Student: The target is a response regulator receiver domain-containing protein from Acidimicrobiaceae, possibly only one domain of it, and the binder is an 81-residue minibinder.
Target: MIVSDSTETRAEIASHLSLIEVQIIEVASGKDVRSYVERHEPDLVISDMQVGSMGGYAIVMDLRLEESGGRQGHTPVLLLLDRRADVFLARRCRAEGYLVKPISGIRLRKAVAALLEGRTFEDSAFRPIETSAR
Starting binder: QELFAEYEGYTKEDLKQVFEMMAKEFYQLYEFYKEAKDSRYKKKYKKLMKLFFKEIVDFAKEFGMEYLYEEELRRLWKDLQ

Here is the predicted structure of the unmutated complex.
């Protein structure tokens, strides 16, 4: 499942994933993610951190709430980040992985494979110590 | 304070931005709660607001940011009951 209010972002991610055997569901609004996960039971959610209506942090929390209530199985989340503060939030919400834009097809496929195997993936593009001046 | 700011290489300015992003997300959930007509969605947004508020408070305590901004968020949350 790909979550972004940017048609361009969704198309880019889908293009990178066309090289592997996956089915893609696109969601344009963060508030719709939980209902789509309930209906379609995807193996992975890939979401912008900054997506309209409900941001990536809130999406993760909404999914974990449904999981703790026994209404859904666990759905790993891969967050797509723009800023240094996004990395902090991605780690704090305990999303299973994150990537920093611009998205590399190689890094994306590595992250997807890791999360589907029940592992985590943390992109090293924003090192908190090295980016303090930003 | 400075130990926490250096924990992951984040400055106080960086952590203030994180707080502001979390607060923005909380206010967005509040707007959804106010606009929801369906009791199922209204209950869901209220539950998310409670969880998100707790995360904001825990963050503020961890990094010593229990300022007036925390008081503002507490007032909004209490208005929801």
How does the starting design sit?

Tutor: Two binder helices do most of the work. On helix 1, D14 forms a salt bridge with target R84, V18 rests against target A85, F88 and L89, and E25 hydrogen-bonds to the backbone of target G55. On helix 2, K44 pairs with target D62 but sits near the like-charged R34, while L48, L51 and F52 cover target Y57, M61, D62 and L65. Farther along, E62 pairs with target R92. In the loop before helix 1, Y10 lies against target R84, F88 and P128. All of this is modelled: the structures are computed, and every effect on binding we discuss is a computed interface score, not a laboratory result.

Student: Trial 1 is M22L, on helix 1. M22 touches target L89. Should I expect M22L to leave predicted binding to the target intact, or change it?

Tutor: Change it, for the better, by prediction, so M22L joins the current lead. L22 keeps L89 and also reaches target Y57. Leucine is still greasy, which probably suits these two neighbors. This mutation is made alone, so the gain belongs to it.

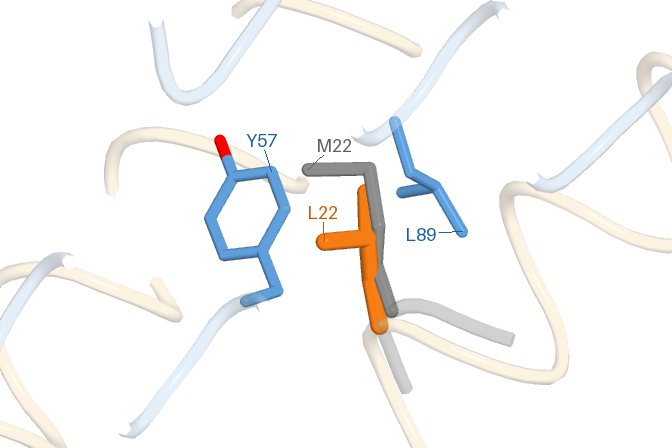
M22L on the binder, with the old side chain in gray, the new one in orange, and target Y57 and L89 in blue. Throughout, dashed lines are the polar contacts of just the one model drawn; the description keeps to bonds found in a majority of the models.

Student: Trial 2 combines E8T, K44E and F63I. E8, in the loop, only grazes target R91 and P128. On helix 2, K44 sits between target R34 and D62, and F63 lies against target F88. Does the trio weaken or strengthen predicted binding?

Tutor: It weakens it, in the model's estimate, and the current lead stays. E44 now pairs with R34 but gives up D62 and sits near the like-charged E66. T8 and I63 have no steady target contact. Swapping the charge at 44 probably trades one attraction for another plus a repulsion, but the three mutations can't be separated.

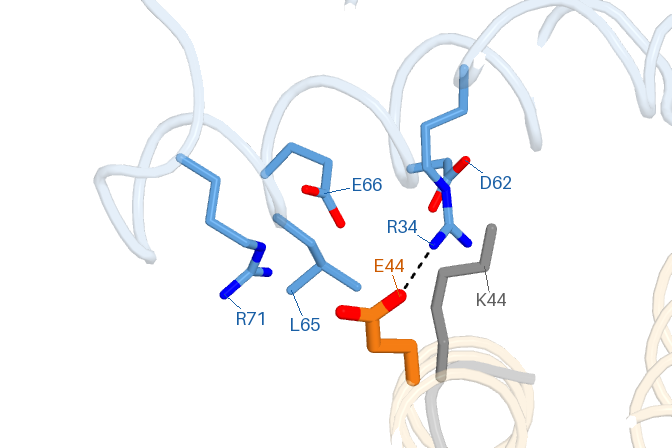
K44E on the binder, shown with target R34, D62, L65, E66 and R71.

Student: Trial 3 is T11W, M21Q and L48V. T11, in the loop, has no steady contact. M21, on helix 1, touches target M49, Q50 and L89, and L48, on helix 2, touches target M61, D62 and L65. True or false: this variant is predicted to bind less tightly than the current lead does?

Tutor: True, it is predicted to bind far less tightly, so it is dropped. The model can't place this variant with confidence, so there are no new contacts worth reading and no way to say which mutation does the damage.

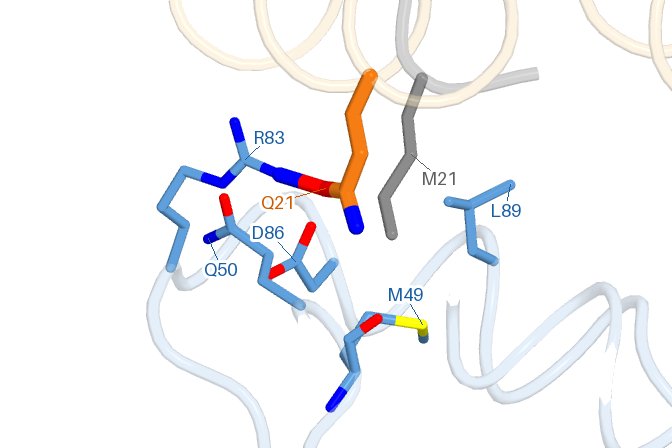
M21Q on the binder, shown with target M49, Q50, R83, D86 and L89.

Student: Trial 4 is E6D, in the loop, where E6 has no steady target contact. Any predicted binding benefit from E6D?

Tutor: No benefit, no harm, as far as the prediction goes, and the current lead stays. D6 has no steady contact either. The negative charge is kept, so little changes.

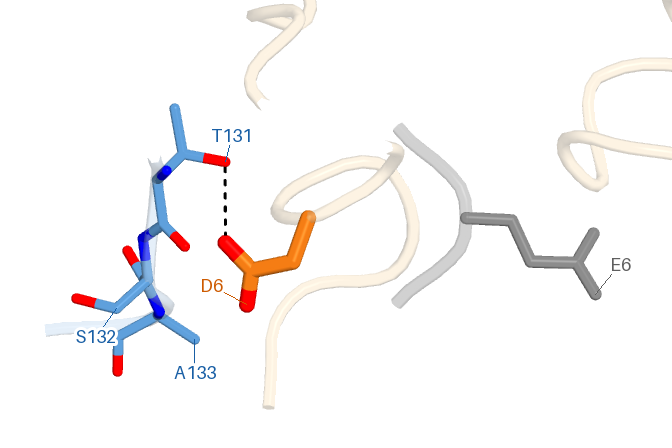
E6D on the binder, with the old binder laid onto the new pose and target T131, S132 and A133 drawn.

Student: Trial 5 is L3I, near the start of the chain, where L3 also lacks a steady target contact. Does L3I compromise predicted binding relative to the current lead?

Tutor: No, it is predicted to match it, and the lead is unchanged. I3 makes no steady contact. Elsewhere, binder Y41 loses a hydrogen bond to target R34, with no visible cost.

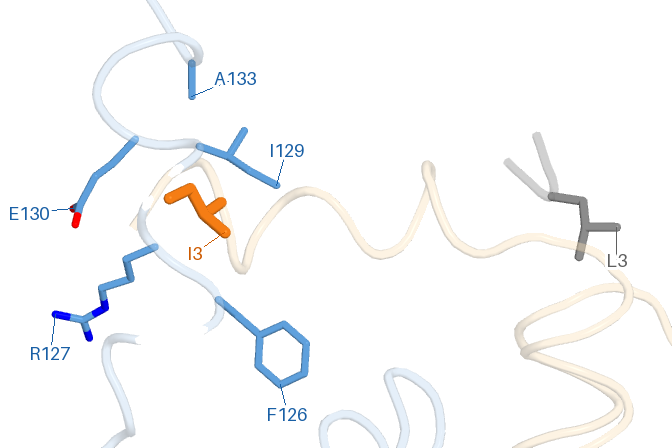
L3I on the binder, with the old binder laid onto the new pose and target F126, R127, I129, E130 and A133 drawn.

Student: Trial 6 is M21Q with F52M. M21 still touches target M49, Q50 and L89, and F52, on helix 2, covers target Y57, A58 and M61. Should I expect the pair to leave predicted binding intact, or change it?

Tutor: Change it, for the better, on prediction, and both mutations are carried forward. Q21 hydrogen-bonds to target Q50 and keeps L89, while M52 keeps all three of its neighbors. Binder E25 also shifts its hydrogen bonds from the backbone of G55 to that of Y57 and A58. A polar side chain plausibly suits the polar Q50, though the pair shares the credit. It also shows that M21Q need not be ruinous, despite trial 3.

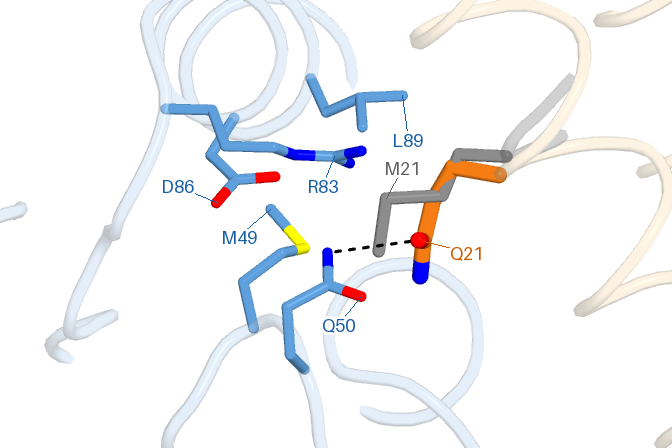
M21Q on the binder, shown with target M49, Q50, R83, D86 and L89.

Student: Trial 7 is E6D with Y7T, both in the loop, and neither old residue has a steady target contact. Does the pair weaken or strengthen predicted binding?

Tutor: It strengthens it, according to the model, and both join the current lead. Yet D6 and T7 touch nothing steadily, and binder F32 even loses target S53. The contacts don't explain the gain. E6D alone is neutral on an earlier lead, which points toward Y7T or the combination, without settling it.

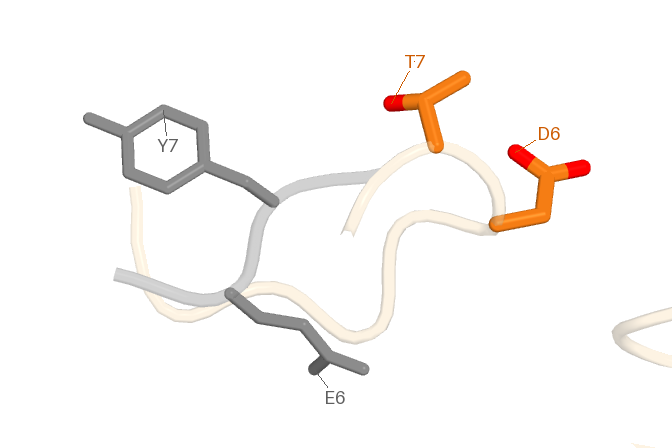
E6D and Y7T on the binder, with the old binder laid onto the new pose and no target residue close enough to be drawn.

Student: Trial 8 is K44H, on helix 2. K44 now pairs with target D62 and E66, rests against L65, and still sits near the like-charged R34. True or false: the K44H variant is predicted to bind less tightly than the current lead does?

Tutor: False; predicted binding is roughly equal, and the lead stays put. H44 hydrogen-bonds to D62 and E66 and keeps L65. Histidine is polar too, so this looks like an even trade of salt bridges for hydrogen bonds.

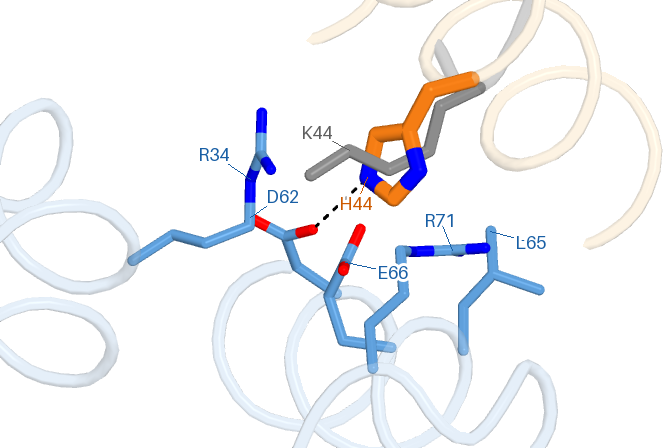
K44H on the binder, shown with target R34, D62, L65, E66 and R71.

Student: Trial 9 is L3I, F32L and K44H together. L3 has no steady contact, F32, on helix 1, lies against target K31 and M54, and K44 is as before. Any predicted binding benefit from the trio?

Tutor: Yes, a predicted benefit, and all three are carried forward. L32 keeps K31 and M54, while H44 rests against R34 and hydrogen-bonds to D62. Nearby, binder K24 gains a hydrogen bond to target Q50, Q28 gains one to the backbone of V51, and L29 reaches M54. Those extra contacts may account for the gain. L3I and K44H are each neutral alone, on earlier leads, so F32L or the combination is the likelier source, but F32L is never isolated.

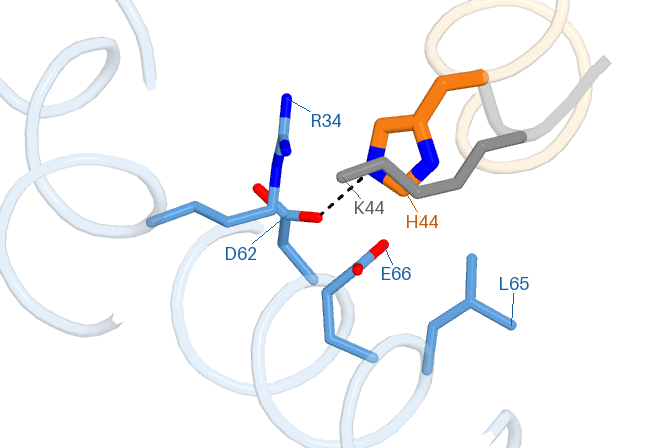
K44H on the binder, shown with target R34, D62, L65 and E66.

Student: Trial 10 is D14E with E55V. D14, on helix 1, has its salt bridge with target R84. E55, on helix 2, hydrogen-bonds to target Y57 and pairs with R92. Does the pair compromise predicted binding relative to the current lead?

Tutor: Yes, it is predicted to compromise it, so the lead stands. E14 still touches R84 but without the salt bridge, and V55 keeps only its contact with Y57. Losing two charge pairings at once is a reasonable suspect.

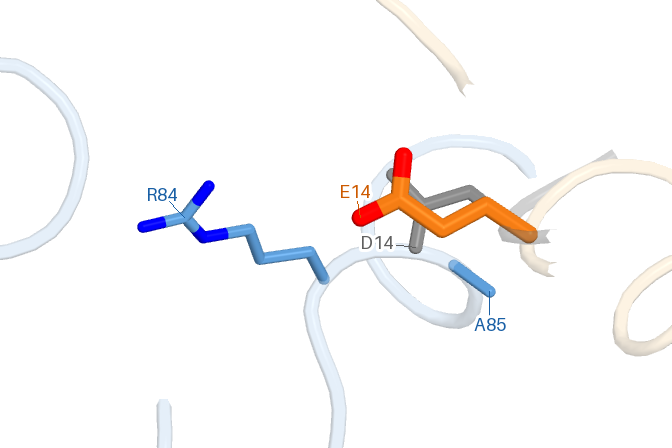
D14E on the binder, shown with target R84 and A85.

Student: Trial 11 is Y41E, K47E and E70S. Y41, on helix 2, only brushes target R34, K47, on the same helix, rests against target L65, and E70, on helix 3, has no steady contact. Should I expect the trio to leave predicted binding intact, or change it?

Tutor: Leave it intact, the model suggests, and the current lead is kept. E41 forms a salt bridge with R34, E47 still rests against L65, and S70 touches nothing steadily. Opposite charges attract, yet that new pairing brings no visible gain here.

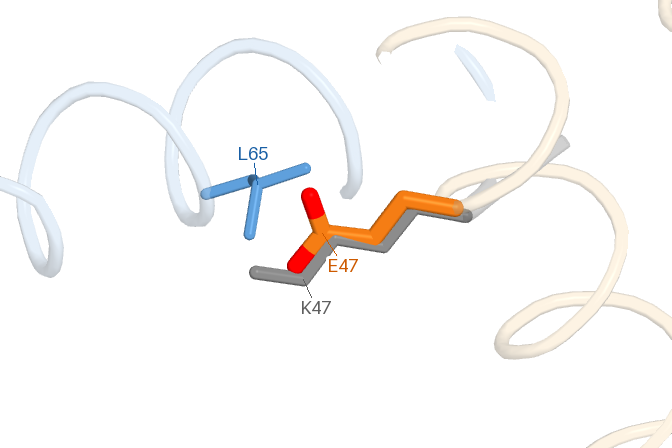
K47E on the binder, shown with target L65.

Student: Trial 12 is E25I, L48K and L51W. E25, on helix 1, touches target G55 and Y57 and hydrogen-bonds to the backbone of Y57 and A58. On helix 2, L48 covers target M61 and D62, and L51 covers M61 and L65. Does the trio weaken or strengthen predicted binding?

Tutor: It weakens it, and by a large margin in the prediction, so it is dropped. I25 keeps only Y57, K48 pairs with D62 but leaves M61, and W51 swaps L65 for Y57. Isoleucine's side chain can't hydrogen-bond, so the lost backbone contacts probably hurt, but the blame is shared among three mutations.

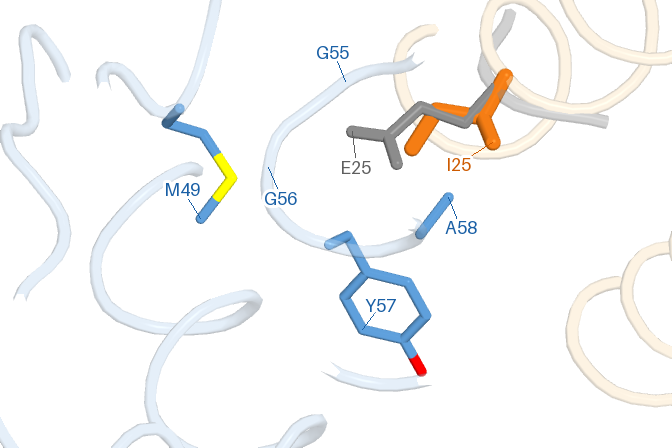
E25I on the binder, shown with target M49, G55, G56, Y57 and A58.

Student: Trial 13 is D14E with V18M, both on helix 1. D14 pairs with target R84, and V18 rests against target A85, F88 and L89. True or false: this variant is predicted to bind less tightly than the current lead does?

Tutor: False; the prediction is roughly equal binding, and the lead doesn't change. E14 keeps its salt bridge this time, and M18 keeps all three neighbors. Both swaps preserve character, acid for acid and greasy for greasy.

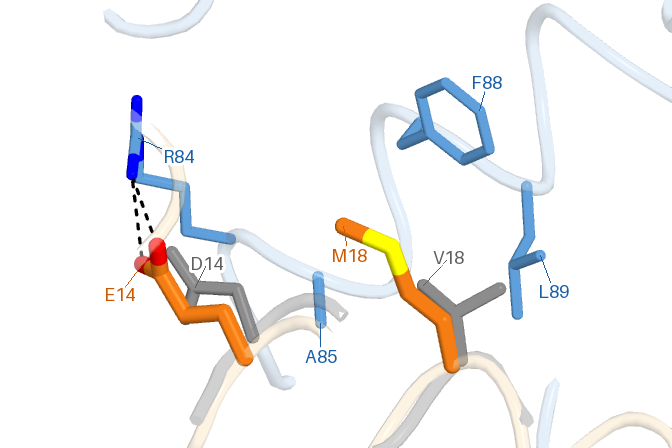
V18M and D14E on the binder, shown with target R84, A85, F88 and L89.

Student: Trial 14 is V18M with L68M. V18 has the same three neighbors, and L68, on helix 3, has no steady target contact. Any predicted binding benefit from the pair?

Tutor: No benefit, no harm, by the model's reckoning, and the lead remains. M18 again holds A85, F88 and L89, and M68 touches nothing steadily. Greasy side chains replace greasy ones.

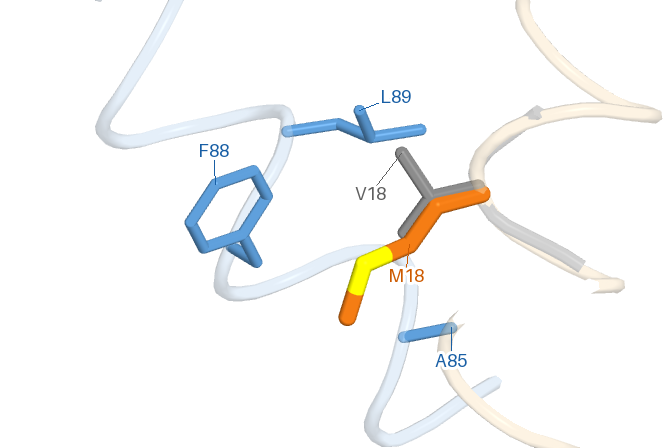
V18M on the binder in the trial with L68M, shown with target A85, F88 and L89.

Student: Trial 15 is V18M with E55V. V18 is as before, and E55 hydrogen-bonds to target Y57 and pairs with R92. Does the pair compromise predicted binding relative to the current lead?

Tutor: No, it is predicted to match it, and the lead stays. M18 keeps its neighbors, while V55 keeps Y57 but loses the pairing with R92. So that loss isn't always costly in the model; whether V18M compensates is unclear.

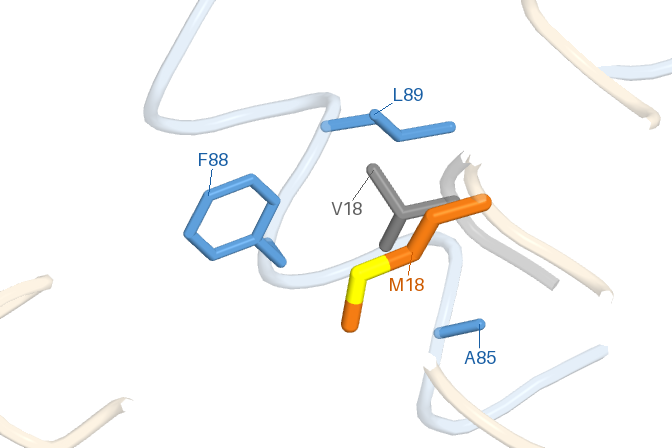
V18M on the binder in the trial with E55V, shown with target A85, F88 and L89.

Student: Trial 16 is V18M with Y41E. V18 is unchanged, and Y41 only brushes target R34. Should I expect the pair to leave predicted binding intact, or change it?

Tutor: Leave it intact, on prediction, with the current lead kept. M18 holds the same three neighbors. E41 has no steady contact here, unlike in trial 11, so its pairing with R34 looks unreliable.

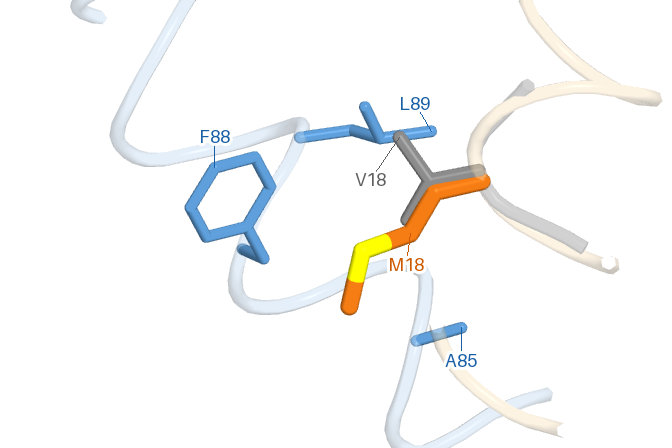
V18M on the binder in the trial with Y41E, shown with target A85, F88 and L89.

Student: Which design is the overall best?

Tutor: The lead set in trial 9, predicted to bind far better than the start. It carries L3I, E6D, Y7T, M21Q, M22L, F32L, K44H and F52M.
Final design: QEIFADTEGYTKEDLKQVFEQLAKEFYQLYELYKEAKDSRYKKHYKKLMKLMFKEIVDFAKEFGMEYLYEEELRRLWKDLQ

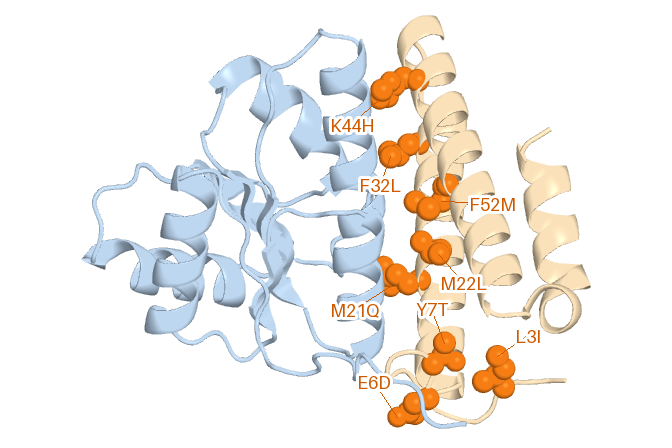
The whole final complex, with the target in pale blue, the binder in pale orange, and side chains that differ from the start as orange spheres.

Student: So what does this target want from a binder?

Tutor: The predictions favor greasy side chains in two places. Binder positions 18 and 22 face target A85, F88, L89 and Y57: leucine is the clear choice at 22, and valine or methionine serves at 18. Positions 48, 51 and 52 cover target Y57, A58, M61 and L65. Leucine is the safer choice at 48 and 51, since replacements there appear only in much worse combinations, and methionine works at 52.

Between those patches, polar groups matter. Glutamate at 25 reaches the target backbone at Y57 and A58, and glutamine at 21 can meet Q50, though neither effect is isolated. At 44, facing D62 and E66, lysine or histidine is favored; glutamate appears only in a losing trio. Acids at 14, 55 and 62 suit R84 and R92. Changing 14 and 55 together is best avoided, although each change is tolerated alongside V18M.

Finally, a new salt bridge isn't automatically a gain, and a residue without contacts isn't automatically irrelevant, as the loop pair at 6 and 7 suggests.